# A Small Helical Binder on Vibrio Flavodoxin, One Mutation at a Time

Our target is flavodoxin from Vibrio, and the stretch shown may be only one domain of it.

Target sequence: MIEIPRLVNEKNKWLSAQVDVEFPTAPSLKGKALYLASTGQSQYREIDWVPDDTHSDQALENCYLVDFHRLTVMFAVLQAEKYKTQADKDVIVEFFTQIMLSPPCQLYLGFDDGTPVAAGIITRNDSELLISDIVILPNQHYSDVDHFARVLIKKAGFSASEKIRCVIESD

The site is a patch built from helices and loops. Its helices offer Gln18, His69, Arg70, Val73, Glu94, Thr97 and Gln98; its loops offer Val21, Glu22, Phe23, Pro24, Thr25, Asp67, Phe68, Ile99, Met100 and Leu101. Greasy side chains therefore sit beside charged and polar ones, and a binder has to answer both.

The binder is a 64-residue minibinder. Its first two helices and the loop after the second face the target.

Starting binder sequence: SIDEKILKEMYEMQKERGNNMPDDIIDFNLFFLVFKHYGGALTDEELEEKFKELREKYLELRKQ

Structure prediction before any mutation:
Amino acid sequence: MIEIPRLVNEKNKWLSAQVDVEFPTAPSLKGKALYLASTGQSQYREIDWVPDDTHSDQALENCYLVDFHRLTVMFAVLQAEKYKTQADKDVIVEFFTQIMLSPPCQLYLGFDDGTPVAAGIITRNDSELLISDIVILPNQHYSDVDHFARVLIKKAGFSASEKIRCVIESD
Amino acid sequence: SIDEKILKEMYEMQKERGNNMPDDIIDFNLFFLVFKHYGGALTDEELEEKFKELREKYLELRKQ
């Protein structure tokens, strides 16, 4: 049994804290509740980090750290693709746009020809890495959850000598 | 206060970027922080006025 709850709990607490303010909007609170119910059904798998020669340079080059709030909106729209109804999409977008970019979580976007097509969250500490909240739309660079997660592990930028336990979240 | 928390959050965000965040990005981030902390209580007009107030205060603090 892998010991997965530490970074998962930390990531979910970090997201929940984004609406722990005195006067949150009602849709952001609804989005939080919907997100937490959805992610409670996720599965986790440990993988070994090894250098991966099969990644294309384009997959890495088209993957970007979300570093200001306009990109956070793109991230939120991709996360909303996991949901069926427009009402659910709207509250998810409002929830994710409340994110203040801060440690220990980093948001990433993958692009295909200038269009955002993949999203994920890296959460890390000194010994562990969690790749979570992966969304992938049809595209030319990112084939599946495992492929995009390995792109993100490479973007995390730790050396081969670092002893990092890597966990991937999937639906 | 809420206002002081917003200003501190904006300052920390700027510091993380080596104090080189462009003014239009500062404005986007500050407005989102105002919306985040006050959106359930203030109208759109009140949010805009709060943003203008905090923008002036933030720019004064940055000069120090």

Everything here, structures and outcomes alike, is computed; no experiment has tested any of it. Each variant is compared with the parent sequence, meaning the best design so far.

## 1. Arg17 and Leu33

What do two mutations, glutamate in place of Arg17 and lysine in place of Leu33, do to the binding of the binder? In the parent sequence, Arg17 on helix 1 hydrogen-bonds to the backbone of the target's Asp67 and lies against Asp67 and Phe68. Leu33, on helix 2, only grazes the target's Met100.

They are predicted to impair binding badly, so the parent sequence stays. The model finds no placement it trusts, which leaves no new contacts to read. Glutamate puts a negative charge near Asp67, a likely source of repulsion, but the two mutations can't be separated here.

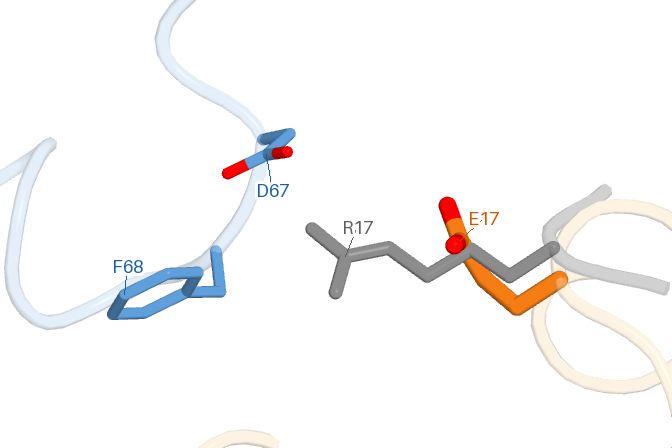
Glutamate in place of Arg17, laid onto the earlier design's pose, with the old side chain gray, the new one orange and the target's Asp67 and Phe68 blue. Each close-up shows one of several predicted models, with close polar atoms joined by dashes; the discussion ignores those that don't recur across predictions.

## 2. Asn29

If glutamate were put in place of Asn29, would binding to the target suffer? Asn29 sits on helix 2 and makes only slight contact with the target's His69.

Yes, the prediction is that binding would suffer greatly, and the parent sequence is kept. The variant has no reliable pose. So little was touching here that the old contacts don't explain the size of the loss.

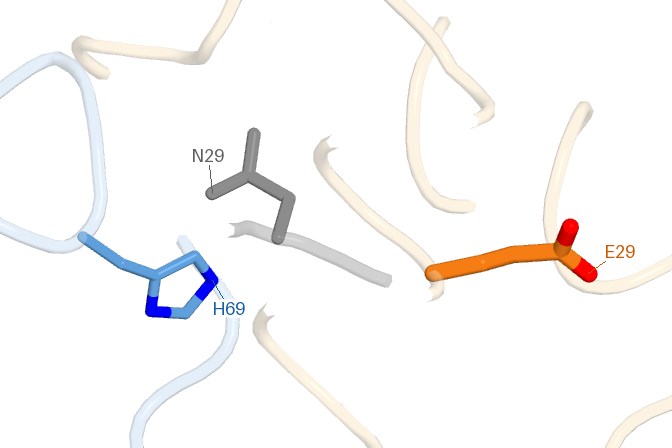
Glutamate in place of Asn29, laid onto the earlier design's pose, with the target's His69.

## 3. Arg17 and Lys36

Suppose aspartate replaces Arg17 and glutamate replaces Lys36: is the pair worth keeping for binding purposes? We have met Arg17 and its hold on Asp67. Lys36, on helix 2, hydrogen-bonds to the side chain of the target's Gln18 and to the backbone of Gln18 and Gln98, while resting against Gln18, Val21 and Gln98.

No, binding is expected to decline steeply, and the parent sequence stands. The modelled complex is too uncertain to show replacement contacts. Both mutations turn a positive charge negative, which plausibly undoes two anchoring points, though how the damage divides is unknown.

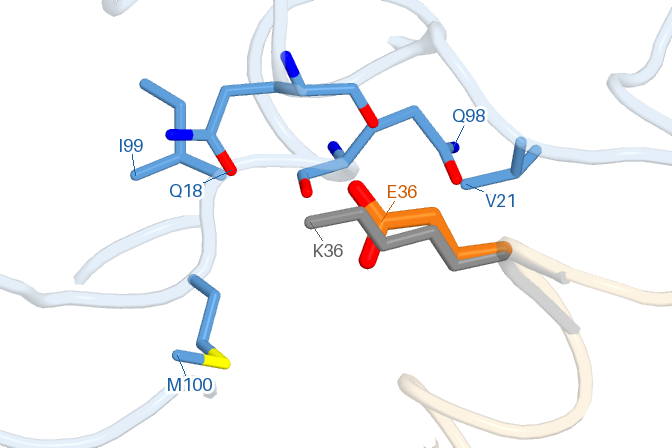
Glutamate in place of Lys36, laid onto the earlier design's pose, with the target's Gln18, Val21, Gln98, Ile99 and Met100.

## 4. Arg17 and Gly39

Would a variant with asparagine in place of Arg17 and serine in place of Gly39 outcompete the parent sequence? Arg17 keeps the role just described. Gly39 lies in the loop after helix 2, where its backbone hydrogen-bonds with the backbone of the target's Phe23.

Plausibly not: the variant is predicted to lose by a wide margin, and the parent sequence goes on unchanged. Again the model commits to no binding position. Asparagine is polar but shorter and uncharged, so it may fail to stand in for arginine; what serine adds to the loss stays open.

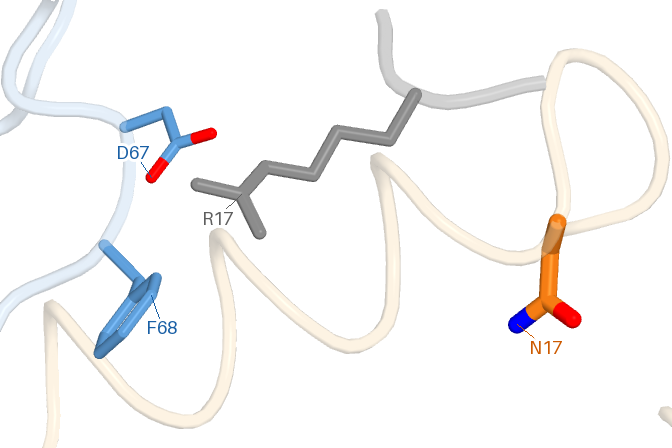
Asparagine in place of Arg17, laid onto the earlier design's pose, with the target's Asp67 and Phe68.

## 5. Glu9 and His37

Do lysine in place of Glu9 and tyrosine in place of His37 reduce the binder's affinity for the target? Glu9, on helix 1, rests against the target's Met100. His37, on helix 2, leans on Val21, and its backbone pairs with that of Phe23.

Yes, the predicted affinity falls sharply, and the parent sequence is retained. No dependable interface emerges. One mutation reverses a charge and the other adds bulk, and this variant alone can't say which matters more.

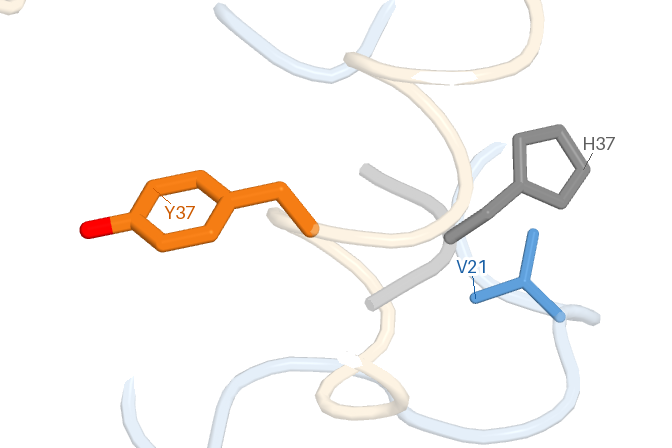
Tyrosine in place of His37, laid onto the earlier design's pose, with the target's Val21.

## 6. Asn29 and Leu33

What happens to binding when glutamate in place of Asn29 is joined by phenylalanine in place of Leu33? Both old residues sit on helix 2 and do little: Asn29 brushes His69, and Leu33 brushes Met100.

Together they are predicted to enhance binding greatly, and this variant becomes the parent sequence. Glu29 now hydrogen-bonds to the side chain of His69 and to the backbone of His69 and Arg70, and it lies against Phe68 and His69. Phe33 covers His69 and Met100. Nearby, Met21 reaches Phe68, Asp24 forms a salt bridge with Arg70, and Phe32 gains Ile99, while Lys36 and Tyr38 each give up a packing contact.

A likely reason is that an acid suits this polar, positively charged corner while an aromatic ring suits the greasy one. Glutamate alone failed earlier, so it can't take the credit by itself, and phenylalanine alone is untested.

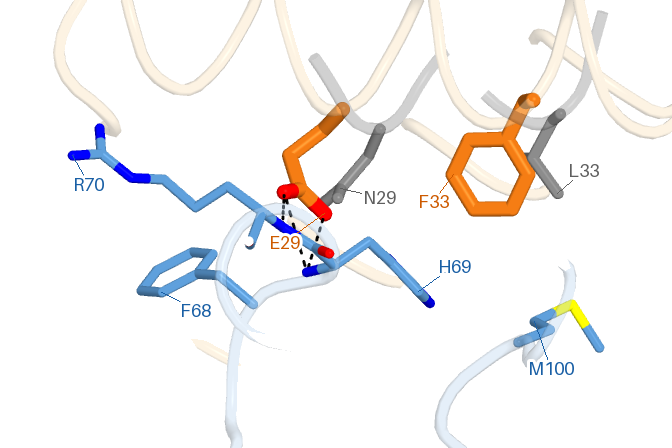
Glutamate in place of Asn29 and phenylalanine in place of Leu33, with the target's Phe68, His69, Arg70 and Met100.

## 7. Ile25

If glutamate took the place of Ile25, would binding to the target suffer? Ile25, on helix 2, nestles against the target's Phe68 and Arg70.

Yes, a severe loss is predicted, and the parent sequence remains. The variant's pose can't be trusted. Glutamate could in principle attract Arg70, but it probably gives Phe68 a poorer partner than greasy isoleucine does.

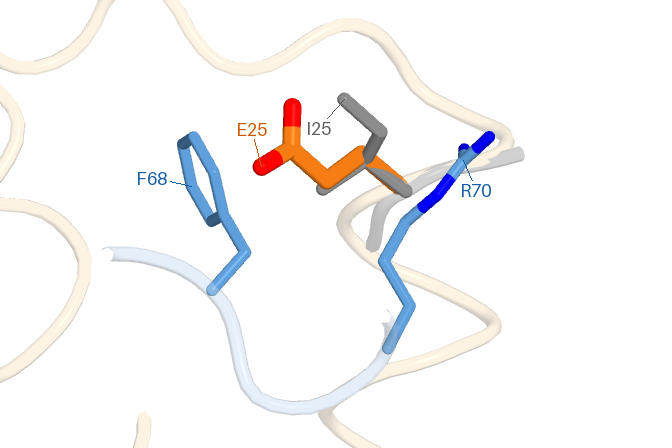
Glutamate in place of Ile25, laid onto the earlier design's pose, with the target's Phe68 and Arg70.

## 8. His37

If tyrosine in place of His37 were adopted on its own, would it be worth keeping for binding purposes? In the present parent sequence, His37 packs against the target's Val21.

No, binding is predicted to decline heavily with it, and the parent sequence is unchanged. The model offers no credible complex. Here the mutation stands alone, so the loss belongs to it; tyrosine's larger side chain may simply be too big for the space.

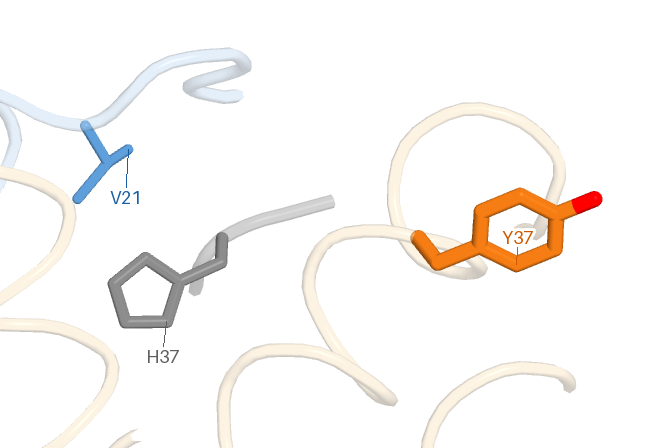
Tyrosine in place of His37, laid onto the earlier design's pose, with the target's Val21.

## 9. Phe32

Would a variant with aspartate in place of Phe32 outcompete the parent sequence? Phe32, on helix 2, touches four target residues: His69, Gln98, Ile99 and Met100.

Plausibly it would lose, and by a large predicted margin, so the parent sequence holds. Aspartate keeps only His69. Phe28 also leaves His69, Glu29 loses its hydrogen bond to the His69 side chain, and Lys36 loses the one to Gln18's backbone. A small charged group is likely a poor match for Ile99 and Met100.

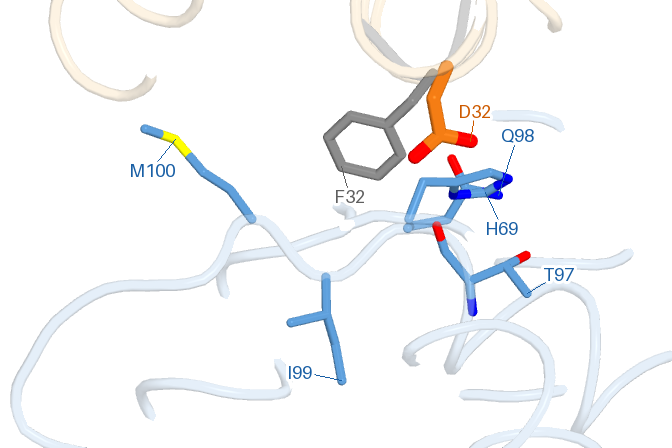
Aspartate in place of Phe32, with the target's His69, Thr97, Gln98, Ile99 and Met100.

## 10. Glu9 and Phe32

Do aspartate in place of Glu9 and serine in place of Phe32 reduce the binder's affinity for the target? Glu9 still rests against Met100, and Phe32 still spans His69, Gln98, Ile99 and Met100.

Yes, a large drop in affinity is predicted, and the parent sequence stays. Asp9 keeps Met100. Ser32 gains a hydrogen bond to His69 but touches nothing else, while Glu29 loses its bond to that side chain and Phe33 no longer packs there. The lost greasy surface at 32 is the likelier culprit, though the mutations came as a pair.

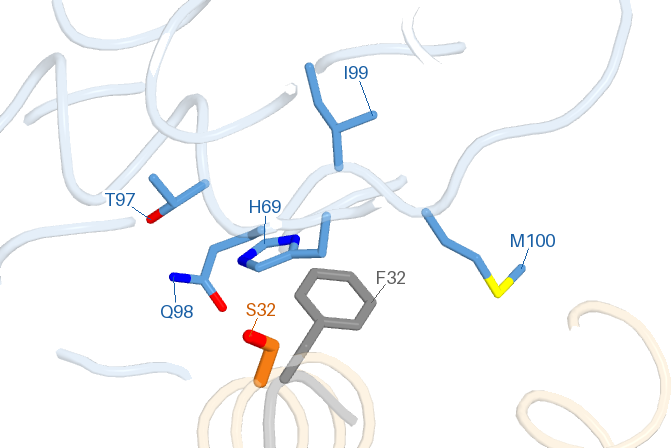
Serine in place of Phe32, with the target's His69, Thr97, Gln98, Ile99 and Met100.

## 11. Lys36 and His37

What do arginine in place of Lys36 and tyrosine in place of His37 do to binding? Lys36 holds Gln18 and the backbone of Gln98 by hydrogen bonds and packs on Val21, which His37 also touches.

They are predicted to impair it severely, and the parent sequence carries on. No firm pose appears. Tyrosine at 37 has already failed alone, so it may account for much of this; whether arginine, which keeps the positive charge, could serve at 36 is unresolved.

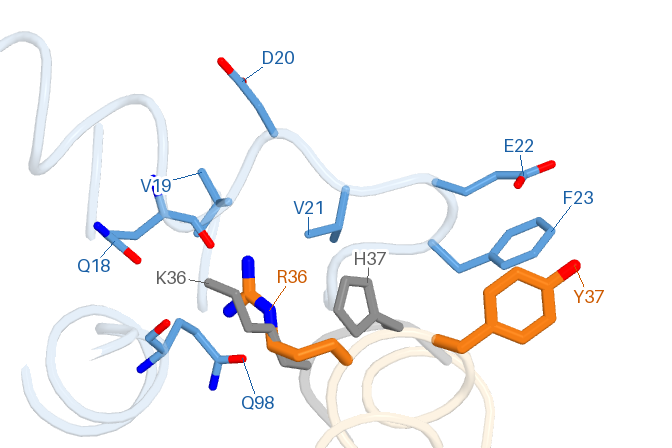
Arginine in place of Lys36 and tyrosine in place of His37, laid onto the earlier design's pose, with the target's Gln18, Val19, Asp20, Val21, Glu22, Phe23 and Gln98.

## 12. Met13 and Glu29

If tyrosine replaced Met13 and leucine replaced Glu29, would binding to the target suffer? Met13, on helix 1, scarcely meets His69. Glu29 hydrogen-bonds to His69 and to the backbone of Arg70.

Yes, it is expected to suffer badly, and the parent sequence is kept. The prediction settles on no interface. Leucine's side chain can't form hydrogen bonds, a plausible reason for the loss, but tyrosine's share is unknown.

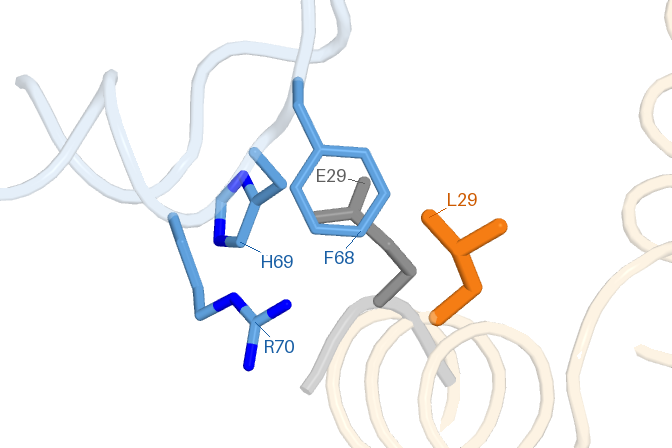
Leucine in place of Glu29, with the target's Phe68, His69 and Arg70.

## 13. Arg17

If methionine in place of Arg17 were adopted, would it be worth keeping? Arg17 hydrogen-bonds to Asp67's backbone and packs on Phe68.

No, binding is predicted to fall far with it, and the parent sequence persists. Met17 still covers Phe68, but the bond to Asp67 is gone; Met21 also leaves Phe68, and Phe32 leaves Met100. Greasy contact alone, it seems, doesn't replace arginine's polar reach.

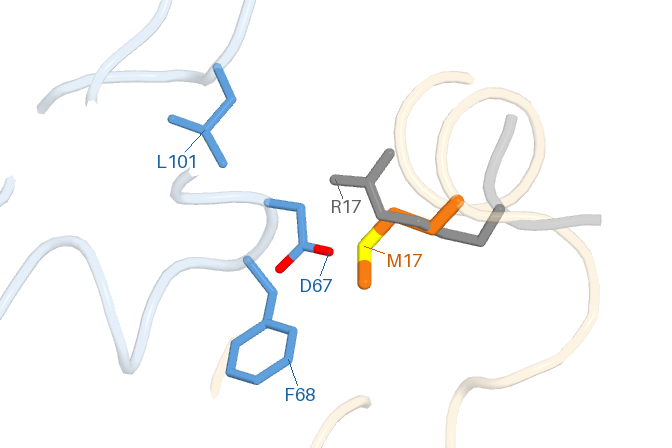
Methionine in place of Arg17, with the target's Asp67, Phe68 and Leu101.

## 14. Glu29

Would a variant with arginine in place of Glu29 outcompete the parent sequence? Glu29 has its hydrogen bonds to His69 and Arg70 at stake, along with its packing on Phe68 and His69.

Plausibly it would lose, with a large predicted deficit, and the parent sequence stays put. No trustworthy contacts replace the old ones. Arginine brings a positive charge close to the target's Arg70, so repulsion is a fair inference.

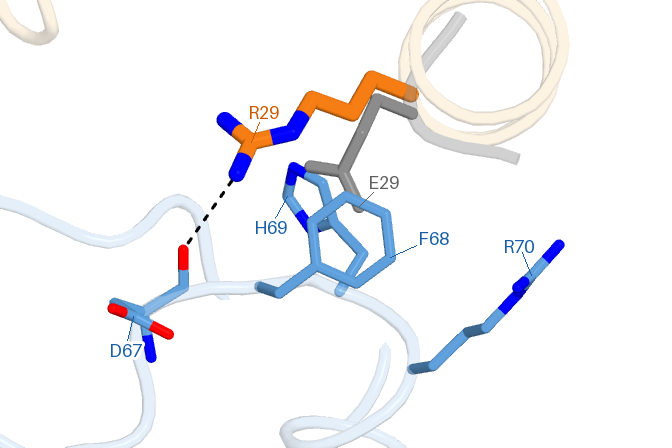
Arginine in place of Glu29, with the target's Asp67, Phe68, His69 and Arg70.

## 15. Gly39

Does tyrosine in place of Gly39 reduce the binder's affinity for the target? Gly39, in the loop, makes only light contact with Phe23 and Thr25.

Yes, the model predicts a large reduction, and the parent sequence survives. The complex can't be placed with confidence. Glycine has no side chain to accommodate, so tyrosine's bulk probably crowds a tight spot.

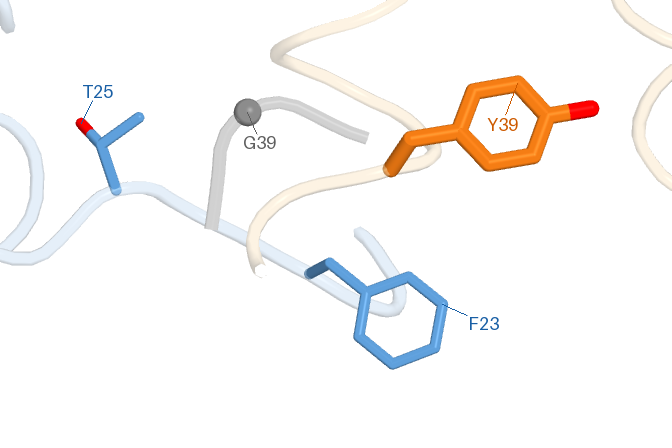
Tyrosine in place of Gly39, laid onto the earlier design's pose, with the target's Phe23 and Thr25.

## 16. Ile25 and His37

What do aspartate in place of Ile25 and tyrosine in place of His37 do to the binding of the binder? Ile25 packs on Phe68 and Arg70, and His37 on Val21.

They are predicted to impair binding strongly, leaving the parent sequence as it was. Once more there is no pose to interpret. An acid at 25 and tyrosine at 37 have each failed in single variants, so both probably contribute.

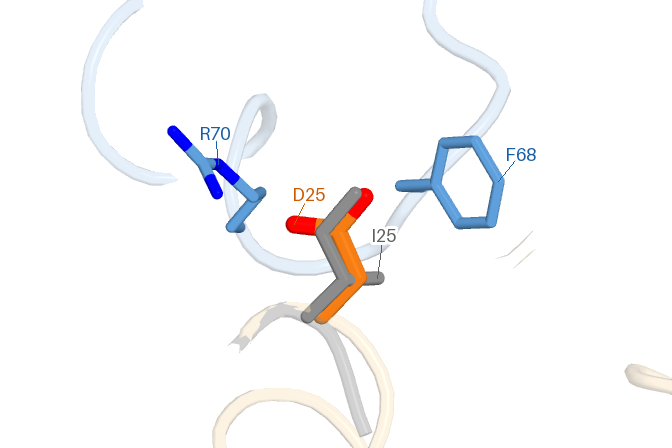
Aspartate in place of Ile25, laid onto the earlier design's pose, with the target's Phe68 and Arg70.

## 17. Phe35

If arginine were put in place of Phe35, would binding to the target suffer? Phe35, on helix 2, packs on the target's Thr25, Glu94 and Gln98.

No, binding is predicted to improve, plainly though less dramatically than with the Glu29 and Phe33 pair, and this variant becomes the parent sequence. Arg35 gives up the packing and forms a salt bridge with Glu94. Opposite charges meeting is the likely gain.

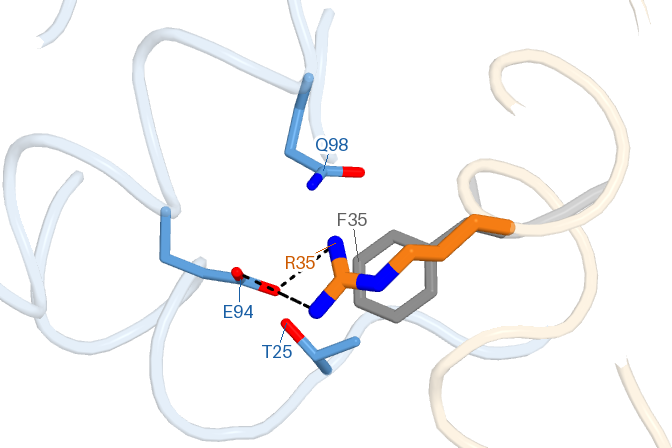
Arginine in place of Phe35, with the target's Thr25, Glu94 and Gln98.

## The design that stands at the end

The overall best carries Glu29, Phe33 and Arg35, and is predicted to bind far better than the starting design.

Final binder sequence: SIDEKILKEMYEMQKERGNNMPDDIIDFELFFFVRKHYGGALTDEELEEKFKELREKYLELRKQ

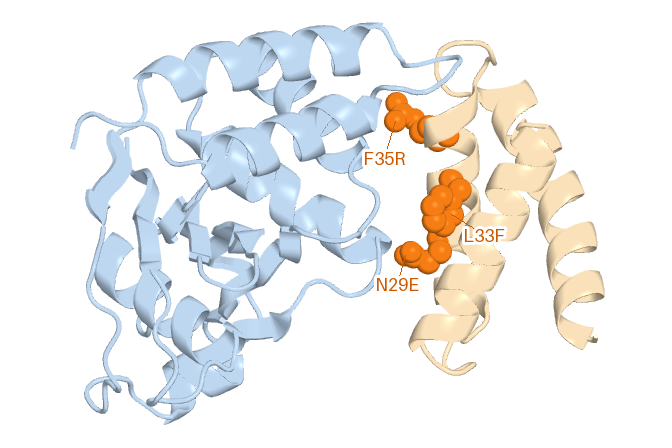
The whole final complex, with the target pale blue, the binder pale orange and the side chains that differ from the start shown as orange spheres.

## What this target wants from a binder

The predictions favor a second helix that alternates between greasy and charged partners. Phe32 should stay large and aromatic over His69, Ile99 and Met100; Phe33 appears to help beside it, though only in company with Glu29. Ile25 should stay greasy against Phe68, since acids fail there.

Charge must match its neighbor. Position 29 favors glutamate near His69 and Arg70, given Phe33 alongside; leucine and arginine both lose there. Position 35 favors arginine facing Glu94. Position 17 favors arginine, whose bond to Asp67's backbone methionine can't supply. Lys36 looks valuable for its hydrogen bonds to Gln18 and Gln98, but it was only ever changed together with other residues, so that lesson is softer.

Finally, bulk is best avoided where the fit seems close: tyrosine loses at both 37 and 39, which favors keeping histidine and glycine.